Design review of a nanobody against a Bacillaceae DUF3967 protein

The nanobody covers a mostly helical surface of its target, a DUF3967 domain-containing protein from Bacillaceae. The surface mixes aliphatic side chains with acidic and basic ones and is bordered by loops. All structures and binding outcomes here come from computational prediction, and none has been measured experimentally.

Target sequence: MMNNQISDEYISVSKAEELTGIPNATLKRYVLNHSEFIQFKKQGREYRIKVTELEKLKLIRKLYNEGLKKEAVHERLVAEGIPVTIIVNESEDKSLVFVNEELTELKKMLKMQMEFNQHLLQELHELKQMVNRKEAEMIQELRNSMKQAKDEAMKVLQEAAASKEKRSWFSRLFKR

Starting nanobody sequence: EVQLVESGGGLVQAGGSLRLSCVASGINVGDFSMAWYRQPPGNERDWVATIFDDKPIYADSVKGRFTVSRDNAKNTLYLQMNSLEPEDTATYYCWDSKFQIWGQGTLVTVSS

Modelled complex:
């Protein structure tokens, strides 16, 4: 209920001029040109600016004094992490605070996910190397087993041939 | 990383005084505007005071009774609360304009 009335947190453009040193007409122009970044309320013909926006107004003045055009000022405000006003059914000032906090947490979670994905990729690489090493070991064991079987078969064939020669020599002795 | 830690809350009788402190880390309290808010039991957060470019700005309900200040050497924002009334009972929060981060809050209870 209290949020349905203009809070004294919203100050007049004249008060904002006093605090910032920025001329009244210039402040109105900044509010209108950058309304997506600045929390204000219009009461009849008067504008009231949320007191928390004074730092933003100083920044905007600095950027224009550096020679930036409206579009470049917009881009710099985004780069500074200043949230754009989101149209919701709730109070605008509370919504902007919650959105900024949630965006910060999402950025942190995204970074953590990227680091986790890099860790997973490293583990997959190491597993692939281990599988390749195990495959090479299995192939070598198969080659060794085949060589042993071949050598054993050759030994059996050589003994059979030697046994056949022995019988042949024995047969000649009997002859008679 | 930016942190704001409030302290100095407690129980005080009406007409009494308390000084709240908000110790900042990760930012310099002198470089950006900072503010105090309060949340009465069962109500929304209300703005109390802002310090902008060393100029204090107060809600009408606390003007003349509360003083916001900061000490750059201790990196601390203060809220001096005088002539406390039962309606000042609330959890008081510190807020910074650069990162728009809240402290944990400190409870102030003003008894009649």

Residues are numbered sequentially along each chain, without an antibody numbering scheme. Every substitution is in the nanobody, and each mutant is compared with the parent, meaning the best design up to that point.

1. S33R and Q100Y are made together. In CDR1, Ser33 lies against the target's Glu55 and hydrogen-bonds to it through the backbone, while Gln100 in CDR3 has no consistent contact. The mutant is predicted to bind far worse, and the model cannot place it reliably. Arginine might seem a natural partner for glutamate, but it may be too long for this spot. Either substitution could be responsible.

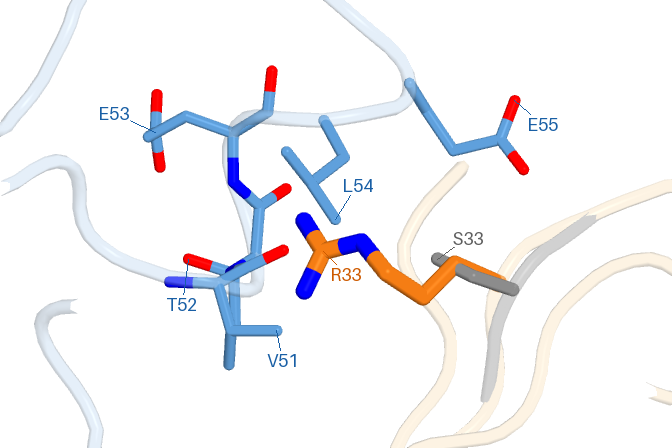
S33R overlaid on the parent's pose near target Thr52, Leu54 and Glu55, with the old side chain gray, the new one orange and target residues blue. Only one of the repeated predictions is pictured each time, with dashes for its possible hydrogen bonds; a bond that most other predictions lack is treated as absent in the text.

2. S33F alone puts an aromatic ring in place of the serine that meets the target's Glu55. Predicted binding is greatly reduced, again without a dependable docking position. Both a charged and a nonpolar replacement have now fared badly, which suggests that there is little room at position 33.

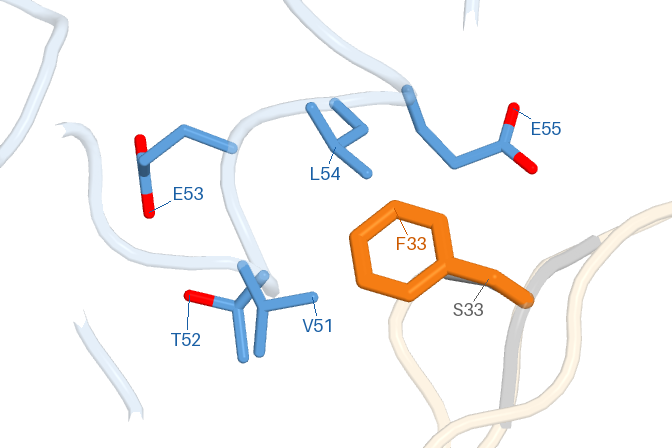
S33F overlaid on the parent's pose beside target Thr52, Leu54 and Glu55.

3. I57Y changes a CDR2 isoleucine that rests on the target's Leu19 and Val51. This is predicted to destabilize the complex severely, and no trustworthy arrangement of the chains emerges. A rigid ring with a polar tip probably fits this aliphatic patch less well than a compact, branched side chain.

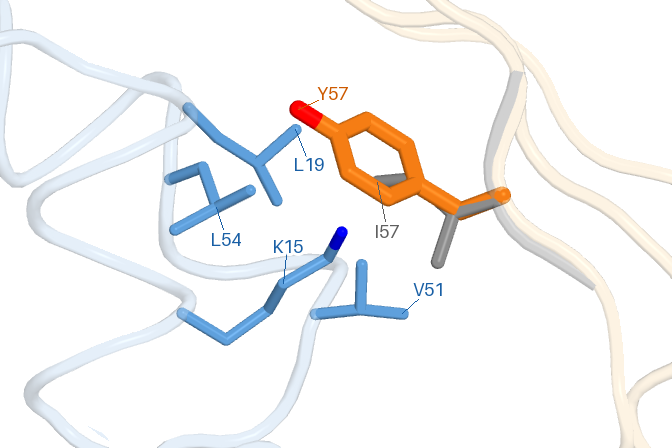
I57Y overlaid on the parent's pose near target Leu19, Val51 and Leu54.

4. F32Y and S33I alter neighbors in CDR1. Phe32 only grazes the target's Glu55, whereas Ser33 sits directly against it. The pair is predicted to bind much worse, with its placement left uncertain. Isoleucine fits the pattern of crowding at position 33, though the tyrosine may contribute too.

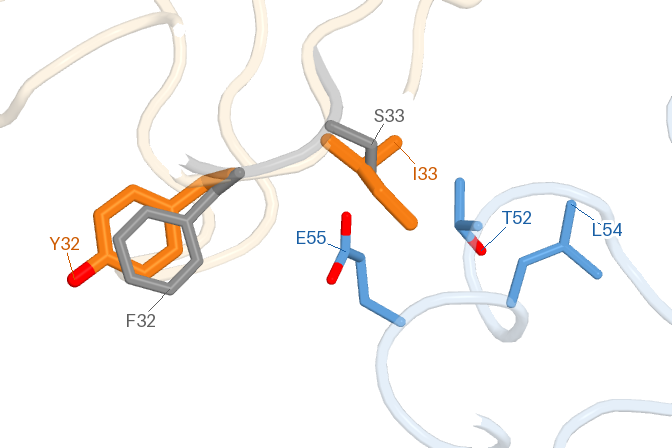
S33I and F32Y overlaid on the parent's pose near target Thr52, Leu54 and Glu55.

5. I57V removes one carbon from the side chain touching the target's Leu19 and Val51. Predicted binding is reduced. Valine still reaches both residues, but the nanobody settles differently and its Ser33 no longer lies snugly against Glu55. With both tyrosine and valine disfavored, isoleucine appears to be about the right size.

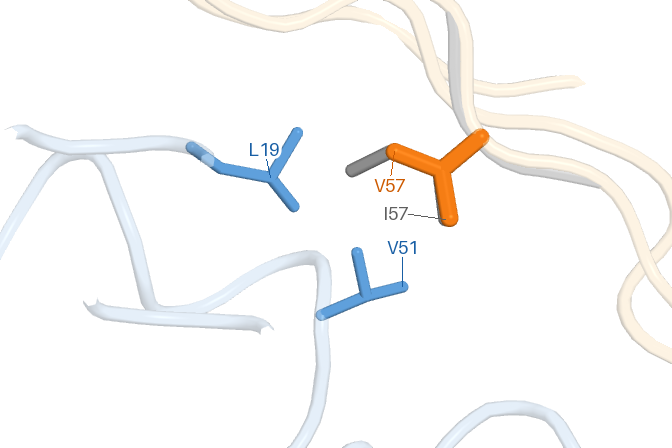
I57V beside target Leu19 and Val51, with the parent overlaid on the new pose.

6. S97K lengthens a CDR3 serine that makes only glancing contact with the target's Glu55. The mutant is predicted to bind worse. Lys97 hydrogen-bonds to the backbone of target Thr52 and forms no salt bridge. In CDR1, Phe32 gains contact with Glu55, while Ser33 trades close packing there for another hydrogen bond. The added bonds may not repay the cost of confining a long, charged side chain.

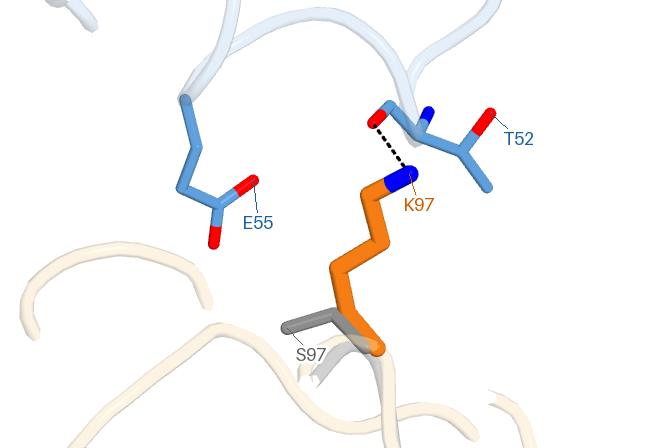
S97K near target Thr52 and Glu55, with the parent overlaid on the new pose.

7. A59G trims a CDR2 residue that brushes the target's Asp8, and W95F shrinks the CDR3 ring resting on target Thr52. Together they are predicted to stabilize the complex, and both are carried forward. Each position keeps its contact, but the nanobody reseats. Its Phe32 now lies against Glu55 and Lys56 and its Ser97 against Thr52, while its Thr50 and Lys55 loosen from target Val51 and Leu19, respectively. A smaller ring may let CDR1 and CDR3 approach more closely, although the glycine's share cannot be separated.

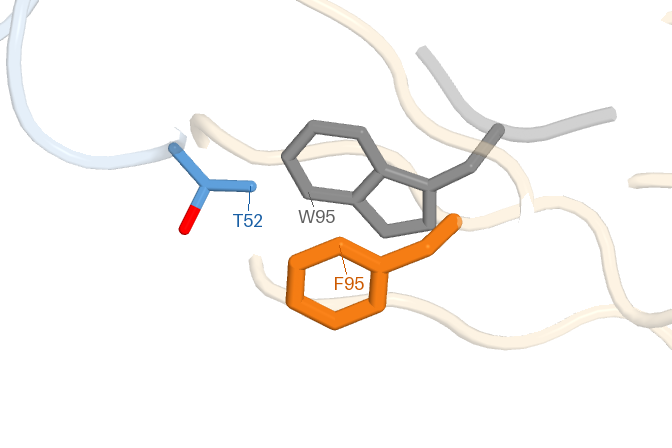
W95F beside target Thr52.

8. F32Y is paired with F52R. Phe32 covers the target's Glu55 and Lys56, and Phe52 in CDR2 nestles among target Leu19, Thr20, Leu54, Glu55 and Lys58. Predicted binding falls sharply, and the model finds no convincing complex. Arginine would bring a charge into a partly hydrophobic site next to Lys58, which is a plausible penalty, but this mutant does not isolate it.

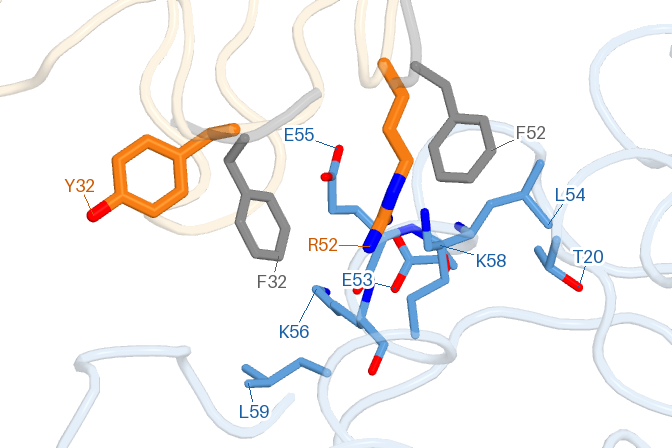
F52R and F32Y overlaid on the parent's pose near target Thr20, Leu54, Glu55, Lys56 and Lys58.

9. F32M exchanges the ring lying on the target's Glu55 and Lys56 for a flexible, nonpolar chain. The mutant is predicted to bind far worse. Met32 makes no lasting contact with the target. Hydrophobicity alone seems insufficient here, perhaps because a flat ring is better at covering the carbon stems of these charged residues.

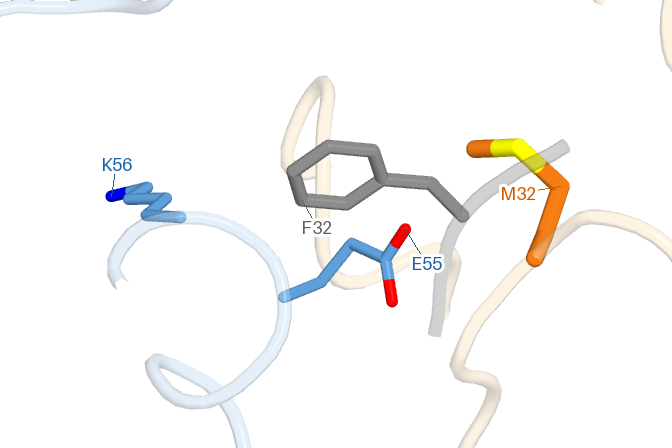
F32M near target Glu55 and Lys56.

10. S97Y enlarges the serine that now touches the target's Thr52. The change is predicted to destabilize the complex markedly. Tyr97 still meets Thr52, but the nanobody moves, and its Phe32 leaves target Lys56. Its Lys98 also gives up the parent's salt bridge to Glu80 and contact with Ile82. Some contacts return around Leu19 and Val51, and Ser33 adds a hydrogen bond to Glu55, without making up the loss. As with lysine, bulk at position 97 seems to disturb the neighbors.

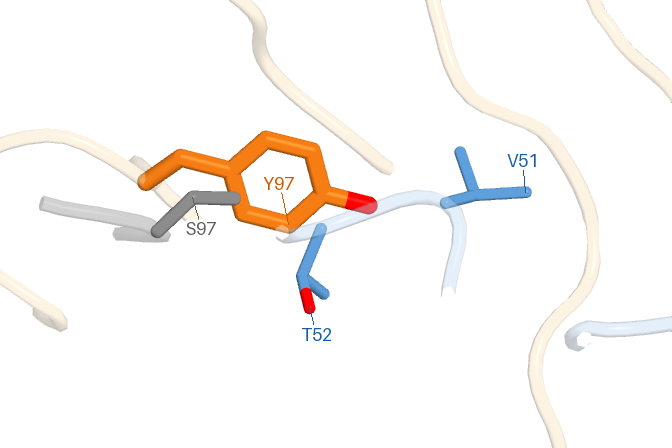
S97Y near target Val51 and Thr52.

11. F32Y, now alone, adds a hydroxyl to the ring against the target's Glu55 and Lys56. Predicted binding is much reduced. Tyr32 stays on Glu55 and hydrogen-bonds to the backbone of Lys56, and the nanobody's Thr50 regains target Val51. However, Ser33 loses its backbone hydrogen bond to Glu55, so accommodating the hydroxyl may pull CDR1 out of position. This substitution could account for mutant 8 by itself, which leaves the cost of F52R unknown.

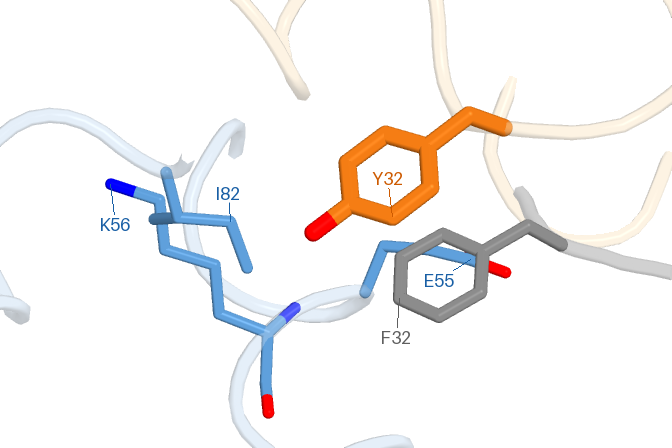
F32Y near target Glu55, Lys56 and Ile82.

12. V32, introduced by F32V, is a short, branched replacement for the ring on the target's Glu55 and Lys56. The mutant is predicted to bind worse. Val32 hardly reaches Glu55, and the nanobody's Lys98 leaves target Ile82, although Thr50 recovers Val51. Phenylalanine's particular shape seems to matter, but the contacts do not explain why valine costs less than methionine.

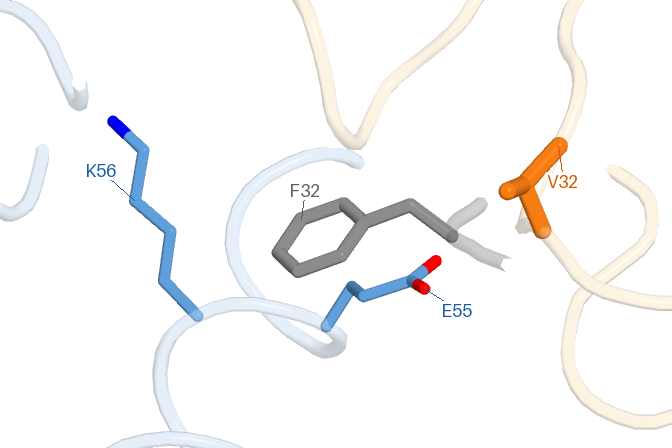
F32V near target Glu55 and Lys56.

13. Q100N shortens a CDR3 glutamine that, in this parent, rests on the target's Pro83. Predicted binding is improved, and the substitution is kept. Asn100 touches the same proline, with no changes elsewhere. A shorter amide may be easier to hold in place, though the contacts themselves offer no explanation.

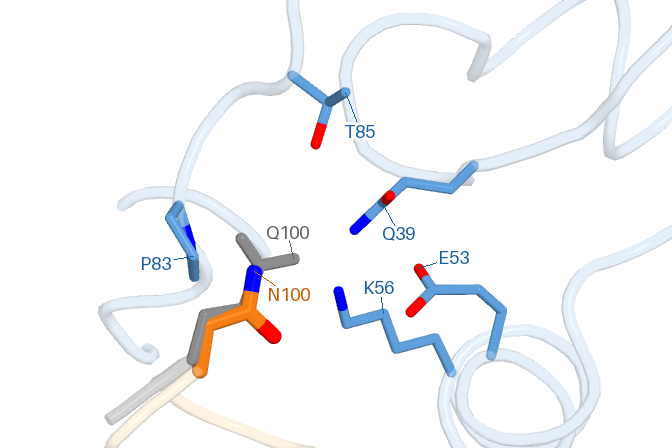
Q100N near target Gln39, Lys56, Pro83 and Thr85.

14. T50L and D53E both fall in CDR2. Thr50 only skims the target's Val51 and Thr52, and Asp53 forms a salt bridge with target Lys58. The mutant is predicted to bind better and becomes the parent. Leu50 makes firm contact with Val51 and Thr52, while Ile57 withdraws from Val51. The nanobody's Glu53 keeps the salt bridge but comes near the like charge of target Glu55. Fuller hydrophobic packing by leucine is the likelier benefit, although neither change is tested alone.

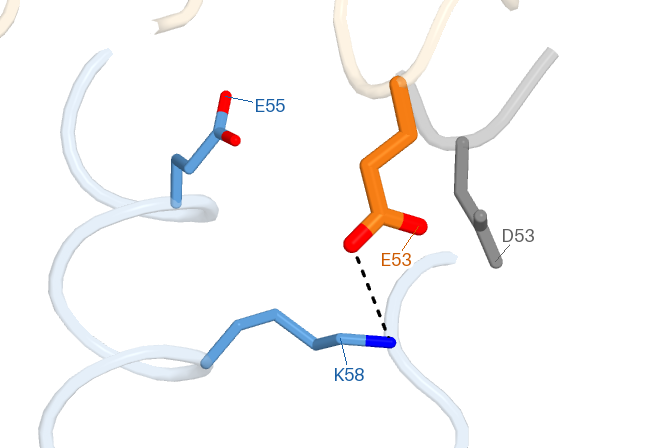
D53E near target Glu55 and Lys58.

15. S97K and K98R change adjacent CDR3 residues. Ser97 touches the target's Thr52, while Lys98 lies along target Glu80 and Ile82 and forms a salt bridge with the glutamate. The pair is predicted to destabilize the complex greatly. Lys97 keeps Thr52, hydrogen-bonds to Gln39 and pairs with the target's Glu53, but it also approaches the positive charge of target Lys50. The nanobody shifts, Arg98 finds no stable partner, and Phe32 and Tyr37 leave target Lys56 and Thr52, respectively. The new polar contacts apparently come at the expense of the overall fit.

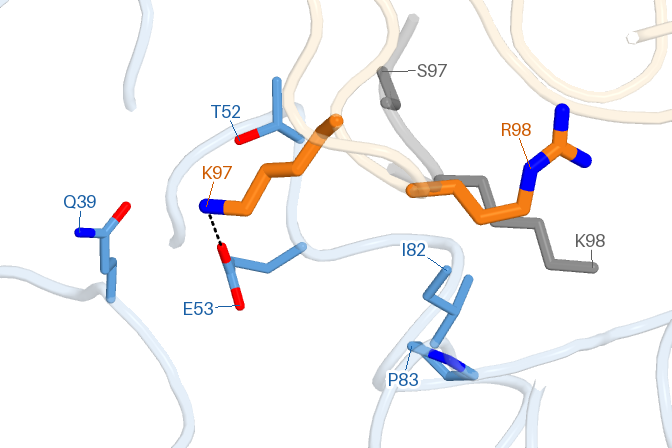
S97K and K98R near target Gln39, Thr52, Glu53 and Ile82, with the parent overlaid on the new pose.

16. I57V is combined with N100Q, which restores the original glutamine. Ile57 touches the target's Leu19, and Asn100 touches target Pro83. Predicted binding is reduced, although both contacts persist. The result agrees with mutants 5 and 13, where isoleucine and asparagine were each preferred, and suggests that the same contacts can hide differences in fit.

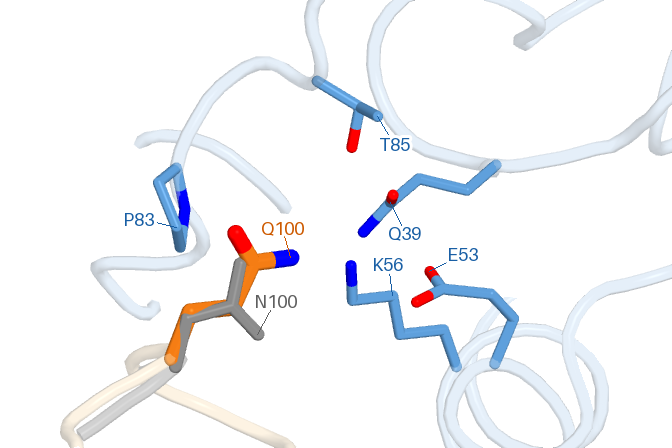
N100Q near target Gln39, Lys56, Pro83 and Thr85.

17. F95M and K98R replace the ring on the target's Thr52 and the lysine at target Glu80 and Ile82. The mutant is predicted to bind worse. Met95 loses steady contact with the target, while Arg98 keeps Ile82 and forms salt bridges with both Glu55 and Glu80. The nanobody's Ile57 regains Val51, but its Phe32 leaves Lys56 and its Lys55 loses a hydrogen bond to the backbone of target Leu19. Lost aromatic packing may outweigh the added salt bridge, or arginine may itself disturb the fit.

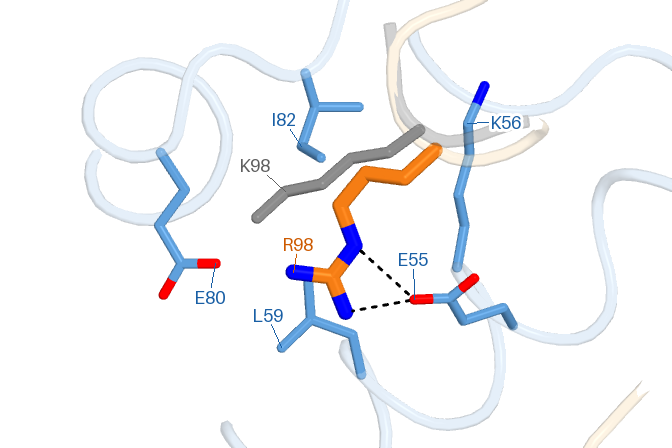
K98R near target Glu55, Lys56, Glu80 and Ile82.

The best design overall is mutant 14, which carries T50L, D53E, A59G, W95F and Q100N. It is predicted to bind far better than the starting nanobody, and its interface is modelled with confidence.

Final nanobody sequence: EVQLVESGGGLVQAGGSLRLSCVASGINVGDFSMAWYRQPPGNERDWVALIFEDKPIYGDSVKGRFTVSRDNAKNTLYLQMNSLEPEDTATYYCFDSKFNIWGQGTLVTVSS

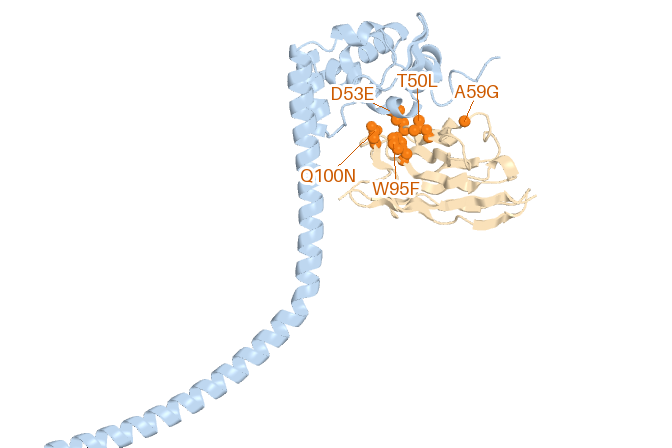
The final complex, with the target pale blue, the nanobody pale orange and the side chains that differ from the start as orange spheres.

For this target, the predictions favor close-fitting nonpolar side chains over the helical surface. Phe32 on the target's Glu55 and Lys56 is preferred to every replacement tried, and Ile57 suits target Leu19 better than a larger or smaller residue. The best design also has Leu50 over Val51 and Thr52, Phe95 on Thr52, and Phe52 in the site between Leu19 and Lys58, though none of these is tested in isolation. Small residues are favored at nanobody positions 33 and 97, and asparagine is preferred to glutamine at 100, beside target Pro83.

Around this core, the modelled complex pairs the nanobody's Glu53 with target Lys58 and its Lys98 with target Glu80, while its Phe99 rests on Gly81. Framework residues Tyr37, Trp47 and Asp60, which are never varied, hold the target's Asp8 and Glu9. The predictions argue against bulk at 33 or 97 and against tyrosine at 32 or 57, and they give no support to methionine in place of the interface rings or to arginine at 98. Above all, they disfavor gaining a hydrogen bond or salt bridge at the cost of the fit along target Thr52, Glu55 and Lys56.